User: The target is a YecA family protein, possibly just one domain of it.

Target sequence: MLPPLSEKELDRLEDLLITYGNDYSVLNLAELNGFFTALASSPTTVMPEQWLPAVAGGKVPKFKKPAHEEAYTALMLRYASQVAEELGDDVDHFEPLFEESEGEEGSVIIMEEWCFGYMRGTQVAGWAELPPEQDQLLKAISLHGLEDNFELLDQMSEADIQACVPQVTEAARRLYRYHRLQD

Starting minibinder: PPPRWFWIARLLFRLRYLQRVGFDDGDFFYLYSLFLNLRRRSDDDDDDDRDERWREIYEKLQDLKKETTRRRR

Folding the sequences together gives this model.
């Protein structure tokens, strides 16, 4: 059992995602956390050979230094394990890694990157069509994570969006339980 | 999958940066202009030209995002 990534290690991983990113790659930690949450919530284990190309956007990065490749690979694998362990150890207290912005009236929680990453993770893992109850949980996440929903999101107030934060969190926890904690 | 620039630009726009994160009207119009330029040019360019434009716009968006957001604890 490896220790969690430190804040400096998380910063480095995010810098590498940015430096070696492209239009189709995972571009920040919020997105990566959502992606790995979906992979860890899948009914079968998704191996690095399956998800590493997806994180890189379908192209093998041309690393400028061997040290960058070593850090990218090692931190990526450690973080995937960390997210899986957070879910497996105590799903009821799992918290998605959302970003936040400080406004004049307090903090605003930003879910879209996380939800986008989660939806990509469900596609990489090949999730089958869900029964109606579980499909509604997935829709709570996909509302914020799919471009097709931008018009709906534009019609929602900030208060409406922020009210979704606990719903997305609970949906992630319940979808993990559905796939991993039942036989 | 759609180009990432649409998603990032849309996210920043949706946050209503002018009201909540301290961006002025200029920041809003700048982000929207980048979005429109990327969409208009992508049909006419090869992949290498698109990747260069993507990188340039993406770095500007990351600079703006770093000024206004952080990881939630």
């Amino acid at each position: 059992m490896l220790p969690p990534l430190s804040e400096k290690e998380l910063d480095r991983l995010e810098d590498l995602l940015i430096t070696y990113g492209n239009d189709y790659s995972v571009l920040n930690l919020a997105e990566l956390n959502g992606f790995f949450t979906a992979l860890a919530s899948s009914p079968t284990t998704v191996m690095p050979e399956q998800w590493l190309p997806a994180v890189a956007g379908g192209k093998v990065p041309k690393f400028k230094k061997p040290a960058h490749e070593e850090a990218y690979t090692a931190l990526m694998l450690r973080y995937a394990s960390q997210v899986a362990e957070e879910l497996g150890d105590d799903v009821d207290h799992f918290e998605p890694l959302f970003e936040e912005s400080e406004g004049e009236e307090g903090s605003v929680i930003i879910m879209e990157e996380w939800c986008f990453g989660y939806m990509r993770g469900t596609q990489v893992a090949g999730w089958a069509e869900l029964p109606p109850e579980q499909d509604q949980l997935l829709k709570a996440i996909s509302l914020h994570g799919l471009e097709d929903n931008f018009e709906l999101l534009d019609q929602m107030s900030e208060a409406d969006i922020q009210a979704c934060v606990p719903q997305v969190t609970e949906a992630a926890r319940r979808l993990y339980r559905y796939h991993r904690l039942q036989d | 999958p759609p180009p990432r620039w649409f998603w990032i630009a849309r996210l920043l726009f949706r946050l209503r940066y002018l009201q909540r994160v301290g961006f002025d009207d200029g920041d809003f119009f700048y982000l929207y202009s980048l979005f429109l330029n990327l969409r208009r040019r992508s049909d006419d360019d090869d992949d290498d030209d698109r990747d260069e434009r993507w990188r340039e716009i993406y770095e500007k968006l990351q600079d703006l995002k770093k000024e206004t957001t952080r990881r939630r604890r």

All structures and binding effects here are predictions, not experimental findings.

Could R55S/R70K/R71F cost the binder some of its grip?

Reply: Yes, the predicted grip loosens sharply, so the starting design remains the running best. Binder R55 hydrogen-bonds to the target's backbone, R70 forms salt bridges with target E100 and E102, and R71 with E7, D11 and E14. The variant has no reliable pose, but phenylalanine cannot supply the charge that R71 offers those acids.

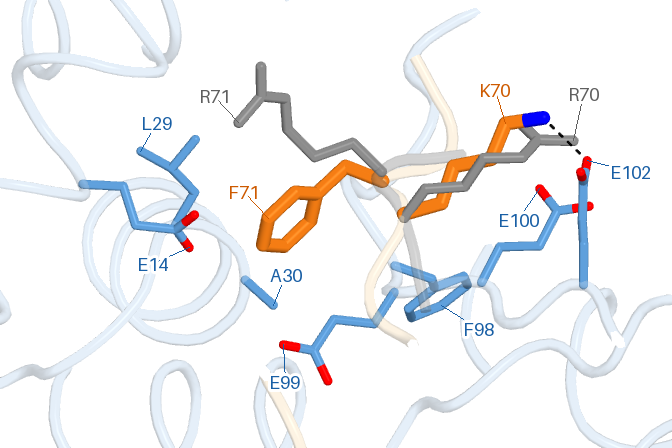
R71F and R70K are shown near target E14, E100 and E102, with old side chains gray, new ones orange and target residues blue. Throughout, dashed lines are the polar contacts of just the one model drawn; only those that persist from model to model count as bonds in the text.

User: Is P1M/A9I/Y17I harmful or helpful to the complex?

Reply: Very helpful, the predictions say, and all three swaps enter the running best. Binder positions 9 and 17, in the first helix, previously make no lasting contact. Now I9 meets target E147, and I17 lies against I110, E112 and E113, plausibly burying the glutamates' nonpolar stems. Binder M1 gives up proline's contact with target Y24, while binder W7 gains the target's G21–D23 loop. No single swap can be credited.

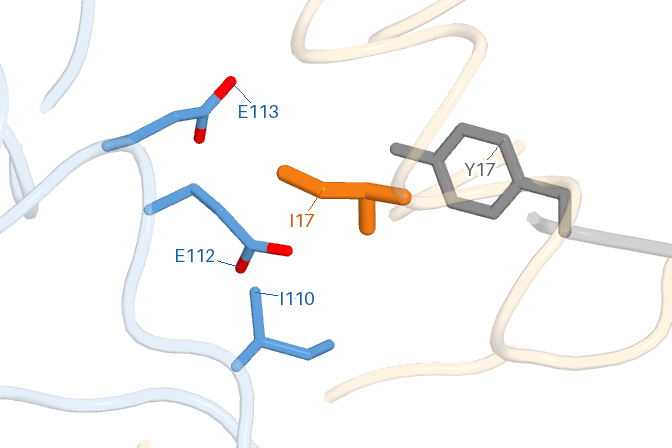
Y17I is shown by target I110, E112 and E113, with the old binder overlaid on the new pose.

User: Would R4E/F6Y/F13M tighten or loosen the grip?

Reply: It is predicted to loosen it, so these swaps are dropped. Binder E4 only grazes target Y24, where arginine rested. Binder Y6 trades a hydrogen bond with target D23 for one with R120, and M13 keeps most of phenylalanine's neighbors, exchanging target L146 for E113. Binder W7 also loses part of its hold, which may contribute.

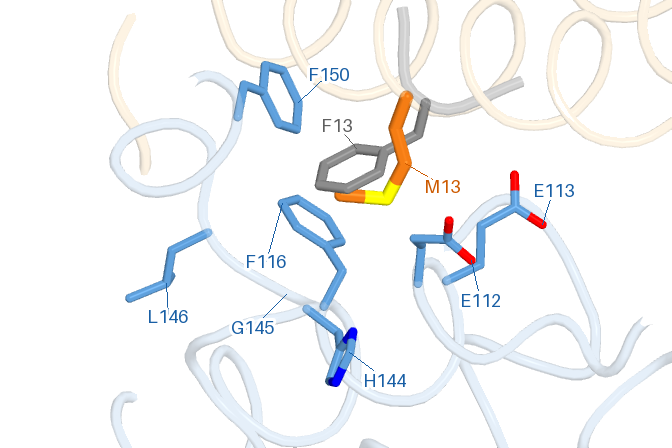
F13M is shown among target E113, F116, L146 and F150.

User: What happens to affinity when R10P/R70Y/R73M is introduced?

Reply: Predicted affinity falls steeply, and the pose shifts. Binder R10 bonds to target S25's backbone and pairs with E31, whereas proline keeps only a contact with F116 and may distort the helix. Binder Y70 leaves target E100 for E14 and L29, and M73 finds target F98 and I109, apparently without compensating.

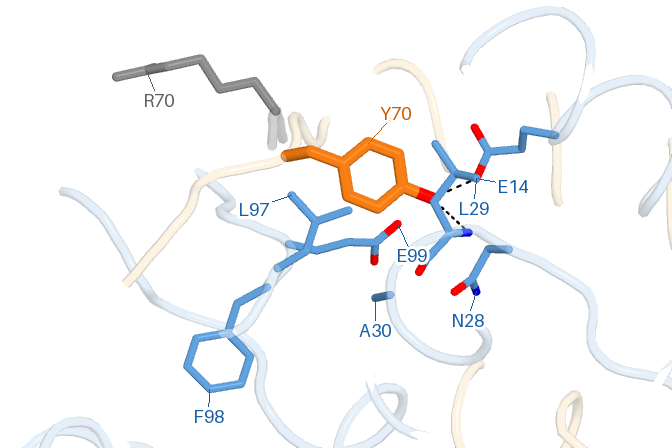
R70Y is shown near target E14, L29, L97 and E99.

User: Would R55K/E59S/R72A hurt how this binder sticks?

Reply: Yes, it's predicted to hurt badly. In the binder's third helix, R55 bonds to the backbone of target I18, T19 and G21, and E59 touches I18. Neither replacement holds a contact, suggesting that positive charge alone is insufficient at 55. Binder A72 keeps its backbone bond to target F98 but no longer reaches I109.

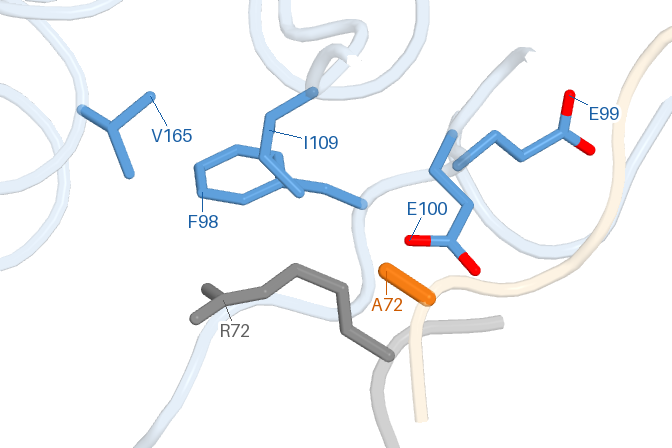
R72A is shown beside target F98, E100 and I109.

User: Quick question: does R14E/K65E/R72I make the binder bind better?

Reply: No, modelled binding is much worse. Binder R14 and K65 form salt bridges with target E113 and E99, respectively. The swaps put negative charges beside those same acids, probably turning attraction into repulsion. Binder I72 also loses the backbone bond to target F98.

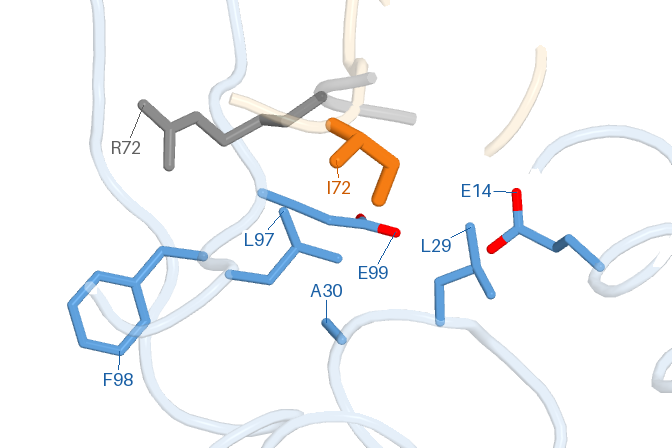
R72I is shown near target F98 and E99, with the old binder overlaid on the new pose.

User: Could R70N/R71E/R72V weaken the binder's hold?

Reply: Yes, the predicted hold is far weaker, with no dependable pose. These arginines lie along a target strand, R70 pairing its backbone with E100 and R72 with F98. Removing three positive charges and adding a negative one likely suits this acidic surface poorly.

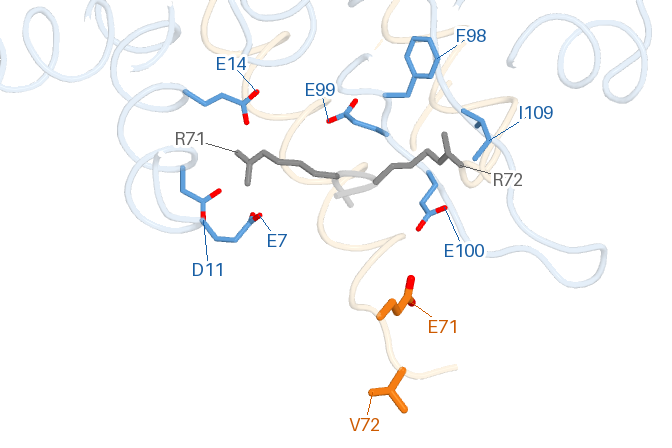
R71E and R72V are shown near target E7, D11, E14 and F98, with the variant overlaid on the earlier pose.

User: Does F13V/R55W/T69E harm or help the complex?

Reply: It does great harm in the predictions, and no trustworthy pose emerges. Valine may be too short to fill binder F13's place between target F116, L146 and F150. Tryptophan cannot copy binder R55's several hydrogen bonds, and T69E puts a charge where threonine touches target I110.

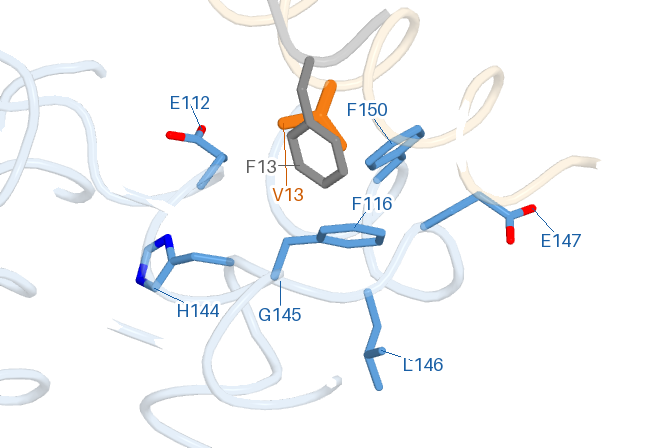
F13V is shown among target F116, L146 and F150.

User: Would the grip be tighter or looser with I9F/R14S/R20V?

Reply: Much looser, as modelled. Binder R20 bridges to target E112 and E158 and bonds to I109's backbone, while binder R14 pairs with target E113. The short, uncharged replacements keep none of this, a likely cause. Binder F9 leaves target E147 and merely brushes F150.

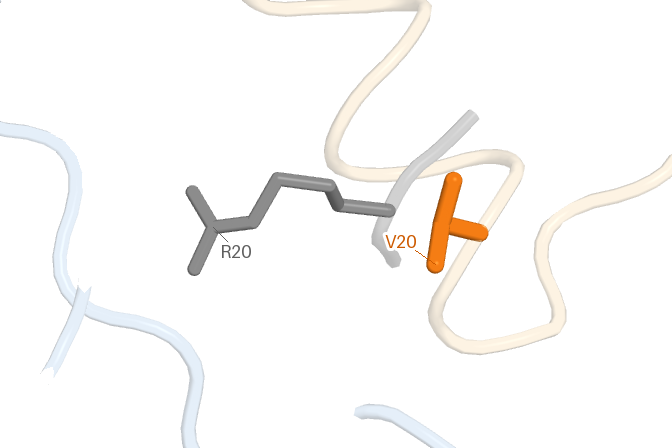
R20V is shown with the old binder overlaid on the new pose and no target residue close enough to draw.

User: How does affinity respond to F13L/K65I/R71S?

Reply: Computed affinity drops a long way. Binder L13 still touches target F116 and F150, though not G145 or L146. The lost charges may matter more: binder I65 cannot pair with target E99, and S71 gives up the salt bridges to target E7, D11 and E14, touching only L97.

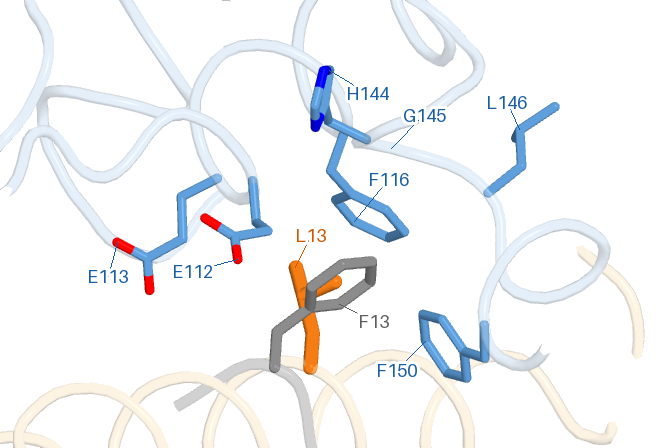
F13L is shown among target E112, F116 and F150.

User: Would R14K/I17L/T69R hurt binding?

Reply: Yes, it is expected to hurt severely. Lysine keeps the charge that binder R14 offers target E113, but has less reach. Binder I17 and T69 both touch target I110, where a different shape or more bulk might fit badly. With no credible pose for the variant, the cause stays uncertain.

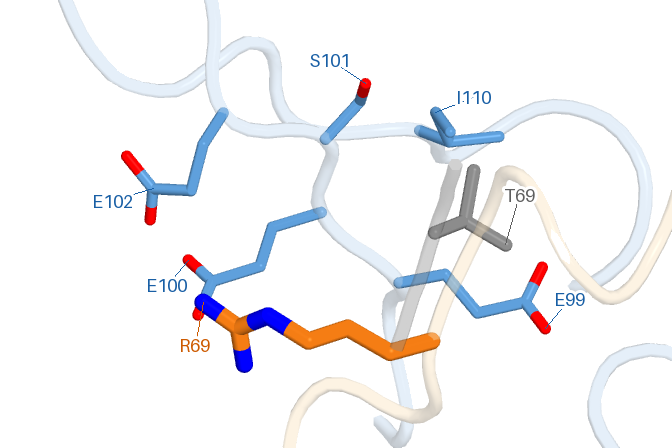
T69R is shown near target E100, S101 and I110, with the variant overlaid on the earlier pose.

User: Does W5F/F13M/K60R improve binding?

Reply: Yes, predicted binding goes up, and these swaps join the running best. Binder position 5 only skims target D23 before and after, and 60 has no stable contact either way. Flexible M13 keeps target F116 and F150 while exchanging L146 for E113, and binder V21 gains target V108. F13M also appears in the weaker R4E/F6Y/F13M variant, so the contacts don't settle what drives the gain.

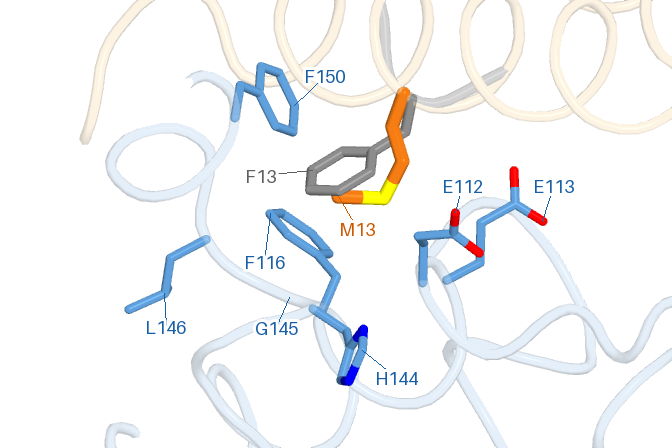
F13M is shown beside target E112, E113, F116 and F150.

User: Could T69V/R71I/R72M cost the binder some grip?

Reply: Yes, a great deal in the predictions. Much of the nonpolar contact survives: binder V69 touches target I110, I71 touches L29 and L97, and M72 touches F98 and I109. However, the arginines' salt bridges to target E7, D11, E14 and E100 vanish, suggesting that packing alone is not enough here.

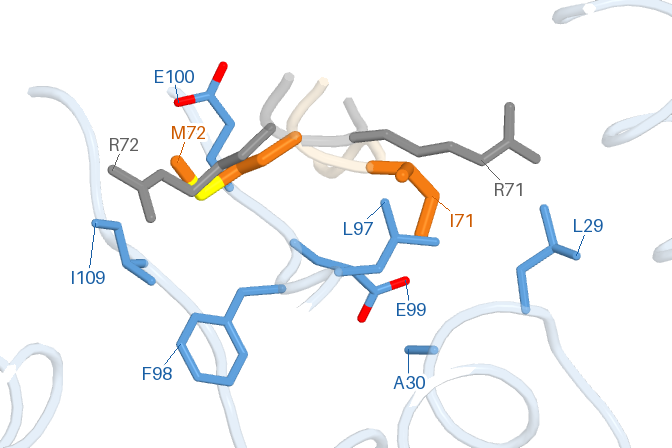
R71I and R72M are shown by target L29, L97, F98 and E100.

User: Is F6Y/W7R/Y58D helpful or harmful?

Reply: It is predicted to be very harmful. Binder Y6 stays against target Y24, and R7 even gains a salt bridge with target D23. But binder Y58 covers target I18 and L27 and hydrogen-bonds to N28, whereas aspartate hardly reaches that patch. Losing the rings at 7 and 58, both against target L27, may outweigh the new charge pair.

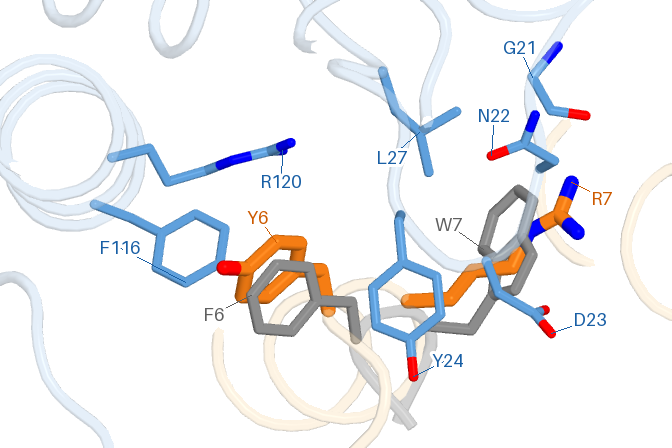
W7R and F6Y are shown near target D23, Y24 and L27.

User: Would R4E/F6Y/D48P tighten or loosen the hold?

Reply: Likely neither: predicted binding is about the same, and the running best stands. Binder position 4 only grazes target D23 either way, and proline at 48 loses just a faint contact with target K59. Binder Y6 leaves target R120 but keeps D23 and Y24, so the interface changes little.

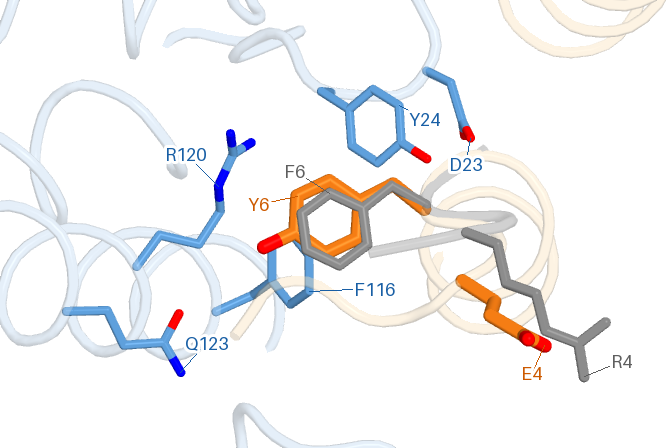
F6Y and R4E are shown near target D23, Y24 and R120.

User: What does R4I/R55L/Q62D do to affinity?

Reply: Predicted affinity falls. Binder L55 still touches target I18 but cannot make arginine's hydrogen bonds to the backbone. The shorter binder D62 loses glutamine's bond to target E14, and I4 gives up only a glancing contact. The missing hydrogen bonds are the likeliest explanation.

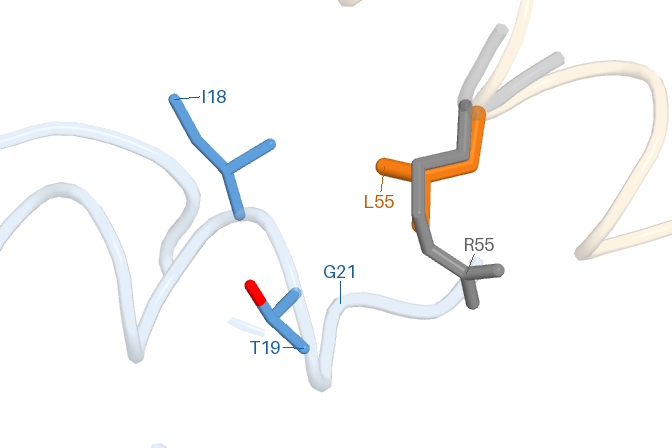
R55L is shown beside target I18, T19 and G21.

User: Which design is best overall?

Reply: The one carrying P1M/A9I/Y17I and W5F/F13M/K60R, which has a confidently modelled interface and is predicted to bind far better than the start.

Final sequence: MPPRFFWIIRLLMRLRILQRVGFDDGDFFYLYSLFLNLRRRSDDDDDDDRDERWREIYERLQDLKKETTRRRR

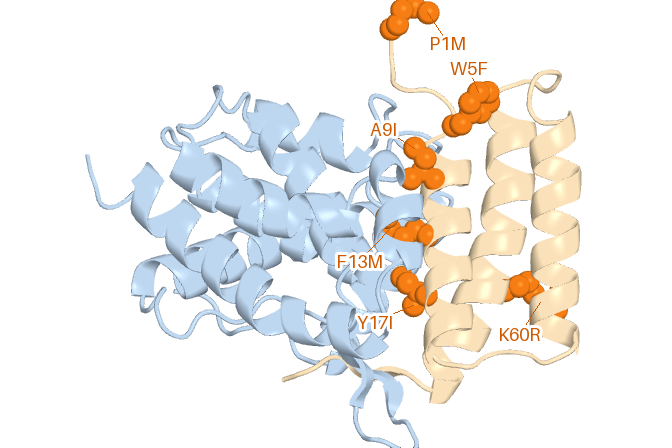
The final complex is shown with the target pale blue, the binder pale orange and side chains that differ from the start as orange spheres.

User: What does this target want from a binder?

Reply: The predictions favor positive side chains facing its acids: binder R10 at target E31, R14 at E113, R20 at E112 and E158, and K65 at E99. They also favor binder R70–R72 paired along target F98–E100, with R71 reaching E7, D11 and E14, and binder R55 bonding to the backbone around target I18.

Between these, the favored design packs isoleucines at binder 9 and 17, methionine at 13 against target F116 and F150, and aromatic rings at 6, 7 and 58 near target Y24, L27 and I18. Binder positions 4 and 48 look tolerant.

Because the swaps come in groups, each preference is an inference. The predictions argue against neutralizing or reversing the interface's positive charges, putting proline at binder 10, shrinking 13 or 58, and crowding 69.